# Designing a nanobody against a polyisoprenoid-binding protein

The target is a bacterial polyisoprenoid-binding protein, possibly one domain of it. The nanobody's site lies mostly on beta strands, with an adjoining loop.

Target sequence: MARWKIDVPHTLVEFSVRHMMVTTVRGSFERFDGFMDFDAENPANSYVEVQIETASINTRTADRDAHLRSGDFFEAEKHPHMIFKSNKIEITGENSGKIYGDLTIRDVTRPVVLEVEHFGQGTNPYGMQVAGFGATTSINREDFGLTWNQALEAGGVLVSKDVRMELNVQAVLQTETAPAS

Starting nanobody: QVQLVESGGGLVQTGDSLRLSCAASGRTFGLASMGWFRQAPGKERELVAAINPFLGAFYYADFAKGRFTISRDNAKNMLYLRMSSLKPEDTAVYYCAAGRRNSKGAGSPRADYWGQGTQVTVSS

Predicted structure:
């Protein structure tokens, strides 16, 4: 097994929802970590874990972000992380695949599927192996008990049940010694 | 520019095994899939096997299934083809190919990058 870690400065964790059925609200999570334990002999046995700090949510609207961190939504002090843990990897094309796993939001865990695209890899100027991936999924927030429409409406707007998540990931191969390539 | 250099070919007998290697060097940043092609005398070049370095092998030709295994070492930028139970029909020049995500992939006869090839000859 070889471990690849998310390179946080070069990774984006974003989401979007429909607002009042006429616009799209976009946001990001600014603090996260993740890794893949890669099985080169059987890639389907690889394991992926991602942890996202819920308090790091940023919709560029301070009142909305405060509300999303509150007990009406994420309750970030009690549930500091959203966690994804993979259980199955499936190749679907030359550079595409699916990662099946369990997503935990607050105290609710549900199966989700990440649609993954591999953008490429190679050696950076420091001799480290770097890989790029895109991952997307859509979830229904009510499957996680996130049904507080009145709190969102009090924050100004009704939002859709479907939440699209988009990750643009760079990962770096971990070694026992300083990188050399 | 990317350079692909094959090695490990040679003359072997029917039933033998052989491992081909392909070293990728140069501006390897952004390479995605890799593959092995072969071309026998008077034949068109044909795809043998192809692999995505993280998603795994996504193609084996019918003649290769059960006998050949493609693999990749990401740390070394190496591609391998392990061939077993070799037959005279496997005699060919074997080529390493690589592609970038936004262009022709390694599973295409018009892949972005090609090696010079390594000869495999299987005698009766």
């Amino acid at each position: 097994m070889a471990r690849w870690k998310i390179d946080v400065p070069h990774t984006l964790v974003e989401f979007s929802v429909r607002h009042m059925m006429v616009t799209t609200v976009r946001g990001s999570f600014e603090r996260f970590d993740g890794f893949m334990d890669f099985d080169a002999e059987n890639p389907a046995n690889s394991y992926v874990e991602v942890q996202i700090e819920t308090a790091s949510i940023n919709t560029r609207t301070a009142d909305r972000d405060a509300h999303l961190r509150s007990g009406d939504f994420f309750e970030a002090e009690k549930h500091p992380h959203m966690i994804f843990k993979s259980n199955k990897i499936e190749i679907t094309g030359e550079n595409s695949g699916k990662i099946y796993g369990d997503l935990t939001i607050r105290d609710v865990t549900r199966p989700v599927v990440l649609e993954v695209e591999h953008f490429g890899q190679g050696t950076n100027p420091y001799g480290m192996q770097v890989a790029g991936f895109g991952a997307t999924t859509s979830i229904n927030r009510e499957d996680f008990g996130l049904t507080w429409n009145q709190a969102l409406e009090a924050g100004g707007v009704l939002v859709s049940k479907d939440v699209r998540m988009e990750l643009n990931v760079q990962a770096v191969l971990q070694t026992e010694t300083a990188p050399a390539s | 520019q990317v350079q692909l250099v094959e090695s490990g070919g040679g003359l072997v007998q029917t039933g033998d095994s052989l491992r081909l290697s392909c070293a990728a060097s140069g501006r390897t940043f952004g390479l995605a899939s890799m593959g092995w092609f072969r071309q026998a005398p008077g034949k068109e070049r044909e795809l043998v096997a192809a692999i995505n370095p993280f998603l795994g092998a996504f193609y084996y030709a019918d003649f290769a299934k059960g006998r050949f295994t493609i693999s990749r070492d990401n740390a070394k930028n190496m591609l391998y083809l392990r061939m077993s139970s070799l037959k005279p029909e496997d005699t060919a020049v074997y080529y390493c190919a690589a592609g970038r995500r936004n262009s022709k992939g390694a599973g295409s006869p018009r892949a972005d990058y090609w090696g010079q090839g390594t000869q495999v000859t299987v005698s009766s």

Every structure and binding outcome here is computed, and none is measured. Numbering is sequential along each chain and follows no antibody scheme.

At the start, the nanobody's CDR1 loop pairs with the backbone of target Q121. CDR2 reaches from target W4 and F38 to the loop bearing E94 and N95, and CDR3 meets target E117 and F119. Each mutant is made from, and compared with, the best design so far, called the working design.

## 1. T28V/S33R/N52R

Q: What does T28V/S33R/N52R do?

A: It makes binding far less likely by the model, which finds no reliable pose. Binder T28 only grazes the target, but S33 rests against target E94, and N52 hydrogen-bonds to target E94, N95 and H118. Two long arginines may crowd this polar patch.

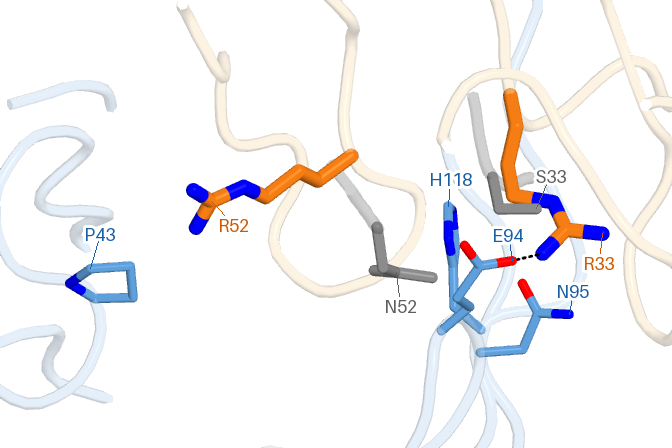
N52R and S33R near target E94, N95 and H118, with old side chains gray, new ones orange and target residues blue. Here and below, any dashes link polar atoms that lie close in one sampled model; the discussion ignores those that don't recur across predictions.

## 2. N52I/F58A/G107L

Q: How does N52I/F58A/G107L fare?

A: By the model, this mutant is far less likely to bind, and its placement is uncertain. Isoleucine cannot make the side-chain hydrogen bonds of binder N52, and alanine lacks the ring that F58 lays against target I91 and E94. Either loss could matter, as could added bulk at 107.

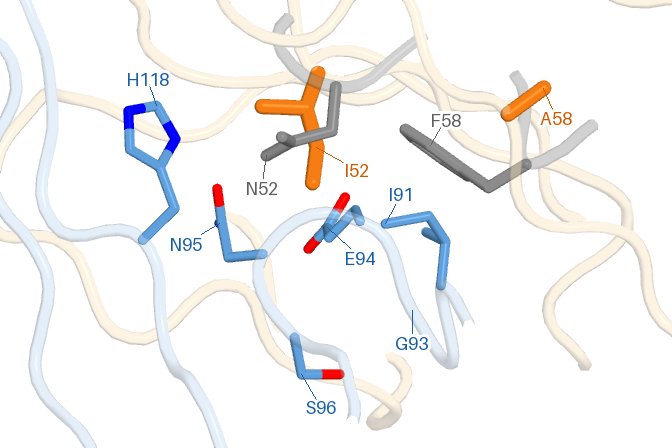
N52I and F58A beside target I91, E94, N95 and H118.

## 3. L31M/F54W

Q: What follows from L31M/F54W?

A: Predicted binding becomes much less likely, with no settled pose. Binder L31 bonds to target Q121 through its backbone, which methionine shares. Binder F54 sits among target W4, M36, F38, A131 and F133, a hydrophobic pocket where tryptophan may be too large.

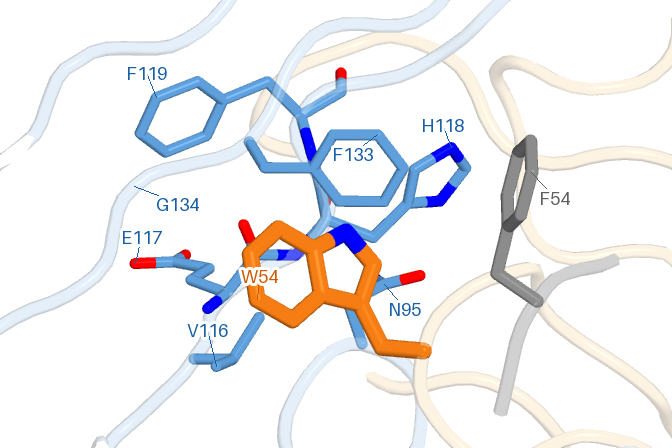
F54W laid onto the earlier pose, near target H118, F119 and F133.

## 4. R101Y/G107K

Q: How does CDR3 respond to R101Y/G107K?

A: The modelled chance of binding is about unchanged, and the mutations are not kept. Binder Y101 trades arginine's salt bridge with target E117 for a hydrogen bond, still lies against E117 and F119, and also touches N95. These contacts may offset the lost charge pair. Binder K107 makes no lasting contact.

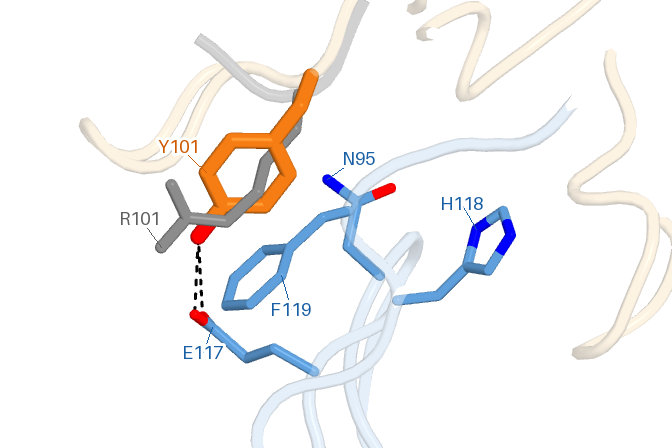
R101Y with target N95, E117 and F119.

## 5. F29L/G107R

Q: What is the effect of F29L/G107R?

A: This mutant is more likely to bind, by the model, and becomes the working design. In CDR1, L29 keeps phenylalanine's contacts with target G122 and V130 and adds N124. Binder R107 finds no steady partner, while R101 gains a hydrogen bond to the backbone of target H118. Leucine may fit more comfortably, but neither mutation is tested alone.

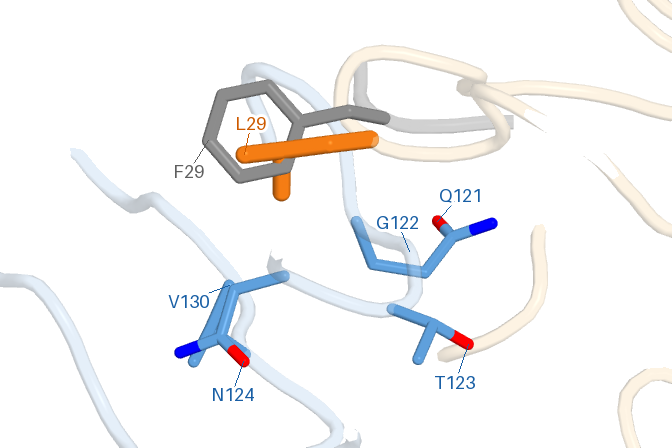
F29L beside target G122, N124 and V130.

## 6. N52I/F58A

Q: What happens with N52I/F58A on this background?

A: The model rates it less likely to bind and places it differently. Binder I52 touches target E94, but the hydrogen bonds to E94, N95 and H118 are gone. Binder position 58 leaves E94 for a backbone bond with target A40, suggesting that CDR2 has lost an anchor.

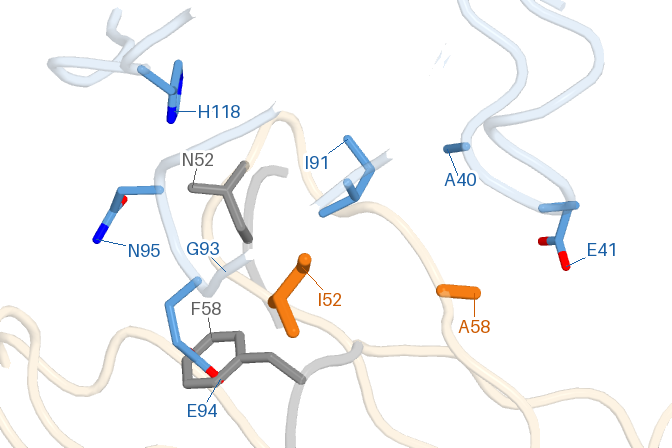
N52I and F58A with target A40, E94, N95 and H118.

## 7. F54I/G56A/R101L

Q: Where does F54I/G56A/R101L lead?

A: Binding is far less likely by the model, and no dependable pose emerges. Leucine cannot form binder R101's salt bridge with target E117. Beta-branched I54 may also suit the hydrophobic pocket poorly, and A56, near target P43, may restrict the CDR2 backbone.

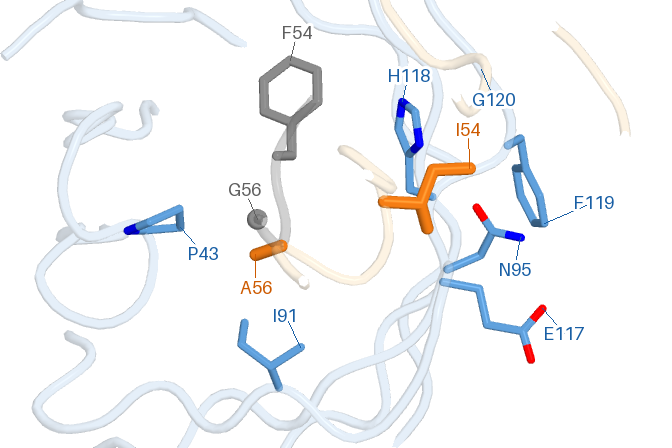
F54I and G56A laid onto the earlier pose, with target P43, I91 and H118.

## 8. S33G/R101Y

Q: How does S33G/R101Y compare?

A: The predicted chance of binding drops sharply, leaving no clear pose. Glycine removes the hydroxyl of binder S33, which hydrogen-bonds to target E94. Since R101Y is tolerated in mutant 4, S33G is the likelier cause, although the backgrounds differ.

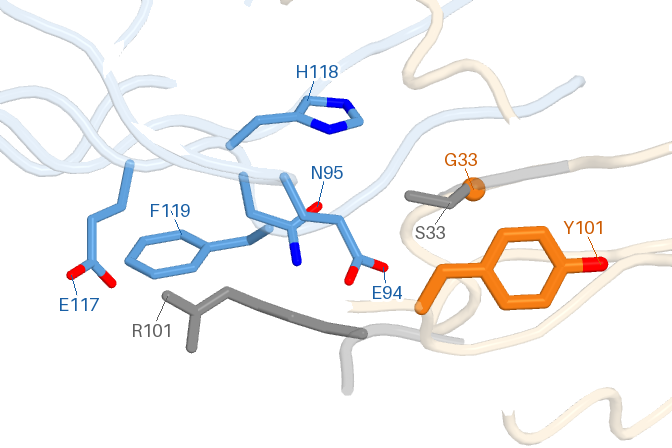
R101Y and S33G laid onto the earlier pose, near target E94, E117 and F119.

## 9. A32Q/G56D/N102I

Q: What comes of A32Q/G56D/N102I?

A: The model finds it much less likely to bind and cannot place it reliably. All three original residues make only glancing contact, so lost contacts explain little. Binder A32 lies close to target H118, F119 and G120, where glutamine may lack room.

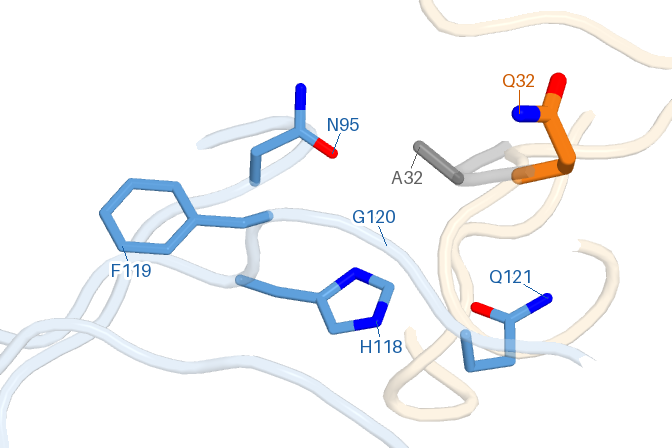
A32Q laid onto the earlier pose, beside target H118, F119 and G120.

## 10. L29G/S108D

Q: What does L29G/S108D change?

A: Binding becomes far less likely in the model, with the pose unresolved. Glycine removes the binder side chain that covers target G122, N124 and V130. Binder D108 would also put a negative charge near target E94, possibly repelling it.

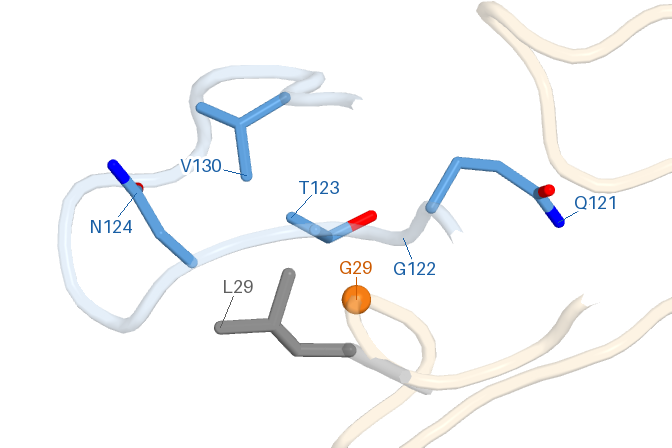
L29G laid onto the earlier pose, with target G122, N124 and V130.

## 11. G30D/N52P/L55Q

Q: How does G30D/N52P/L55Q turn out?

A: It is far less likely to bind, by the model, and has no trustworthy pose. Proline cannot replace binder N52's hydrogen bonds, and glutamine makes position 55 polar beside target I91. Binder D30 might also strain the backbone pairing with target Q121.

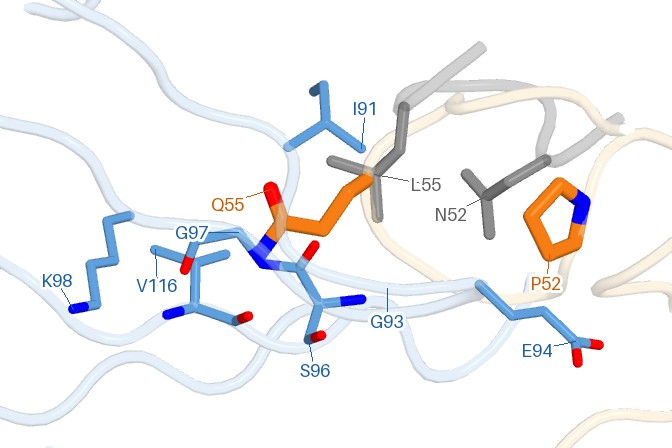
L55Q and N52P laid onto the earlier pose, near target I91, E94 and S96.

## 12. L29P/G56L

Q: What results from L29P/G56L?

A: The computed likelihood of binding falls steeply, and the pose is uncertain. Proline may distort CDR1 just before it pairs with target Q121. Binder G56 only brushes target P43, but leucine may cost space or flexibility there.

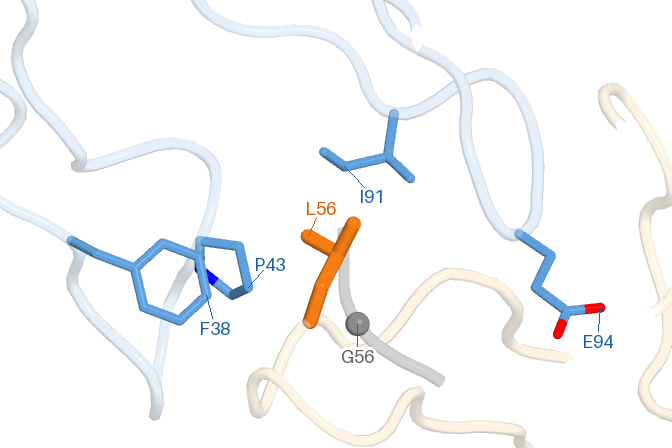
G56L with target F38, P43 and I91.

## 13. G30S/L55Y/R101D

Q: How does G30S/L55Y/R101D perform?

A: By the model, binding is much less likely, with no convincing pose. Reversing the charge of binder R101 plausibly turns attraction to target E117 into repulsion. The hydroxyl of binder Y55 near target I91, or the lost glycine at 30, may contribute.

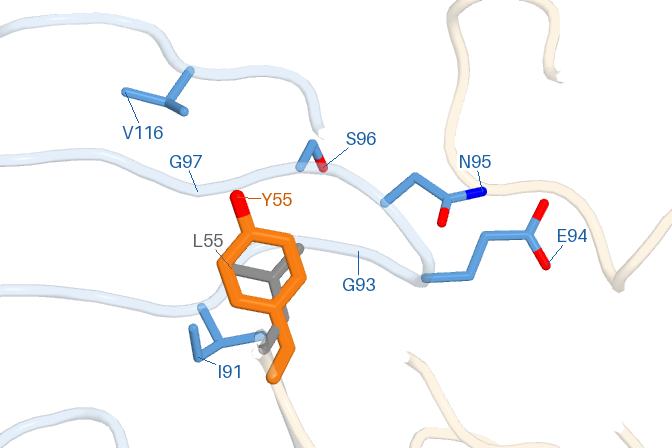
L55Y beside target I91, N95 and S96.

## 14. S33F/L55M/F58R

Q: What about S33F/L55M/F58R?

A: This mutant is predicted to be far less likely to bind and lacks a firm pose. A bulky ring replaces binder S33's hydrogen-bonding group beside target E94, while F58's ring against E94 is lost. L55M is chemically milder, but its effect cannot be separated.

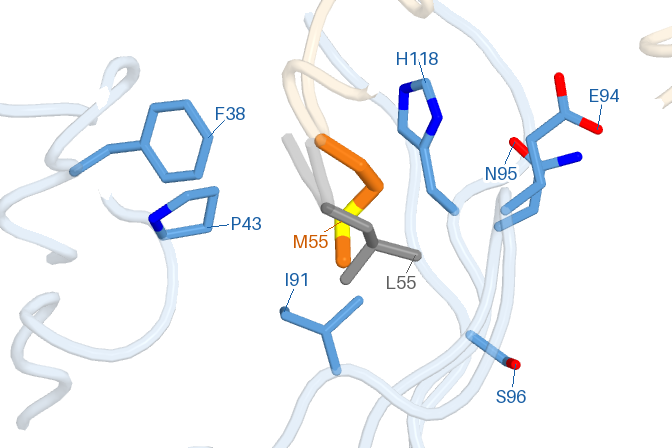
L55M near target I91, N95, S96 and H118.

## 15. A32D/P53T

Q: What does A32D/P53T bring?

A: The model makes binding far less likely and settles on no pose. Binder D32 may bury a charge against the target strand around F119. Threonine also removes the rigid ring that binder P53 sets against target H118 and Q121.

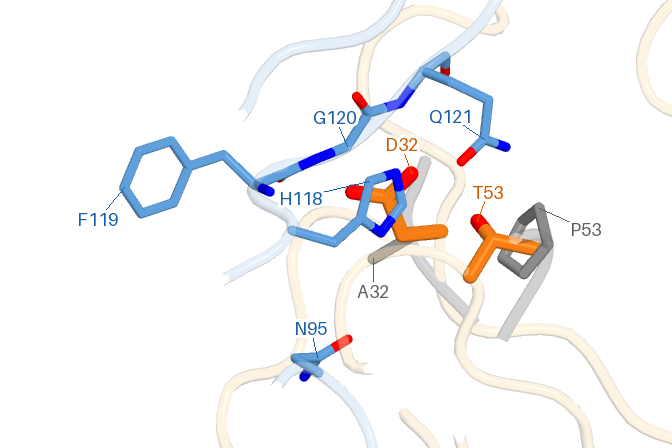
A32D and P53T laid onto the earlier pose, with target H118, F119 and Q121.

## 16. L31S/S33N

Q: How does CDR1 respond to L31S/S33N?

A: The chance of binding is much lower by the model, and placement is unreliable. Binder L31 bonds to target Q121 through its backbone, so its hydrophobic side chain may serve to support the loop. Binder N33 may not reproduce serine's fit against target E94.

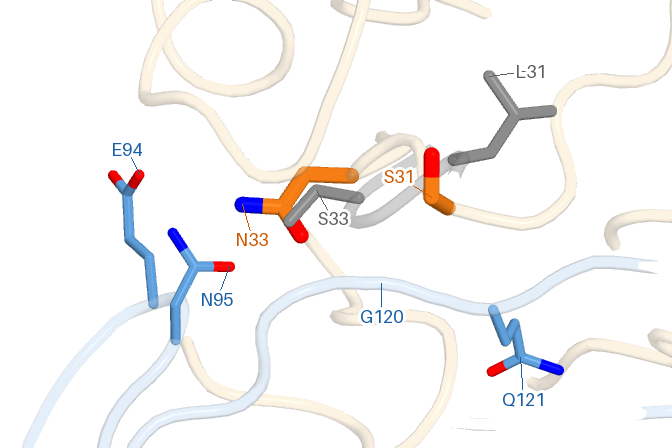
L31S and S33N with target E94, N95 and Q121.

## 17. L31I/F54L/L55F

Q: What happens with L31I/F54L/L55F?

A: By the model, binding is more likely, and this becomes the working design. Binder I31 keeps the backbone bond to target Q121. Binder L54 retains target W4, F38, Q121 and F133 but gives up M36, H118 and A131. Binder F55 picks up H118 while keeping I91, N95 and S96, and R101 now presses against target E117. The smaller 54 and larger 55 may complement each other, though no mutation is isolated.

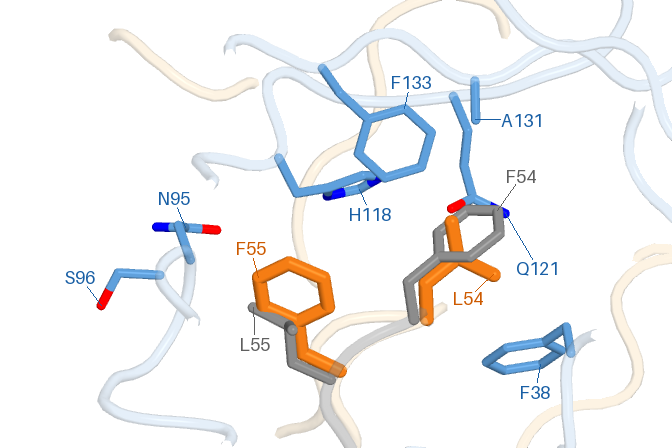
F54L and L55F with target F38, S96, H118 and F133.

## 18. I31T/F58Q

Q: How does I31T/F58Q fare?

A: The model judges it far less likely to bind and gives no secure pose. Both positions become polar. Binder T31 may support CDR1 less well beside target Q121, and Q58 lacks the ring that rests on target E94.

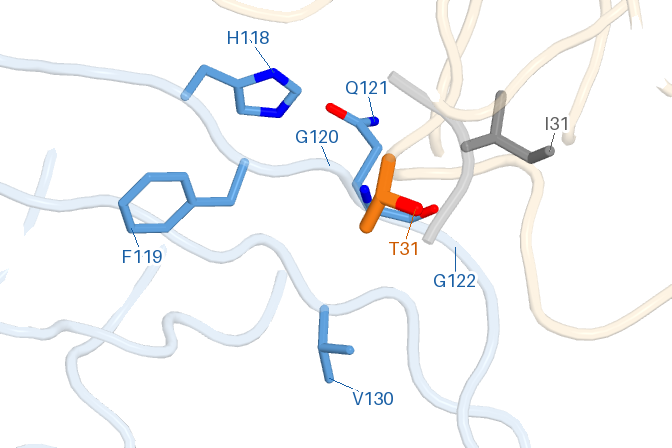
I31T laid onto the earlier pose, near target G120, Q121 and G122.

## The final design

The best design is mutant 17, which carries F29L/L31I/F54L/L55F/G107R.

Final sequence: QVQLVESGGGLVQTGDSLRLSCAASGRTLGIASMGWFRQAPGKERELVAAINPLFGAFYYADFAKGRFTISRDNAKNMLYLRMSSLKPEDTAVYYCAAGRRNSKGARSPRADYWGQGTQVTVSS

By the model, it is far more likely to bind than the start, with moderate confidence in the interface. Here binder R107 forms a salt bridge with target E94, and L29 rests only on target G122. Binder T28 and framework N77 hydrogen-bond to target T123, and framework N74 to target Q121.

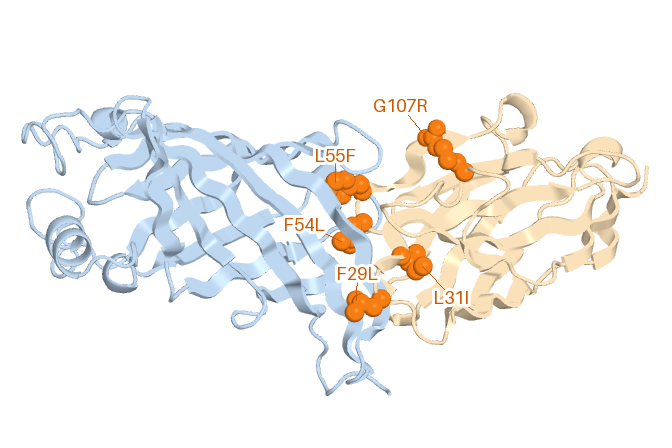
The final complex, with the target pale blue, the binder pale orange and side chains that differ from the start as orange spheres.

## What this target wants

The predictions favor a hydrophobic CDR2, with P53 against target H118 and Q121, leucine at 54 against W4, F38 and F133, and phenylalanines at 55 and 58 against I91 and E94 respectively. Polar anchors flank it: binder N52 bonds to target E94, N95 and H118, and R101 pairs with target E117, although tyrosine is tolerated there in one mutant. In CDR1, they favor leucine at 29, with G30 and a branched hydrophobic residue at 31 pairing with the backbone of target Q121.

Because mutations always come in groups, individual cautions are inferences. The predictions argue against replacing binder S33, N52 or F58, enlarging A32 or G56, and placing glycine or proline at 29, polar residues at 31 or 55, tryptophan at 54, or an acid at 101.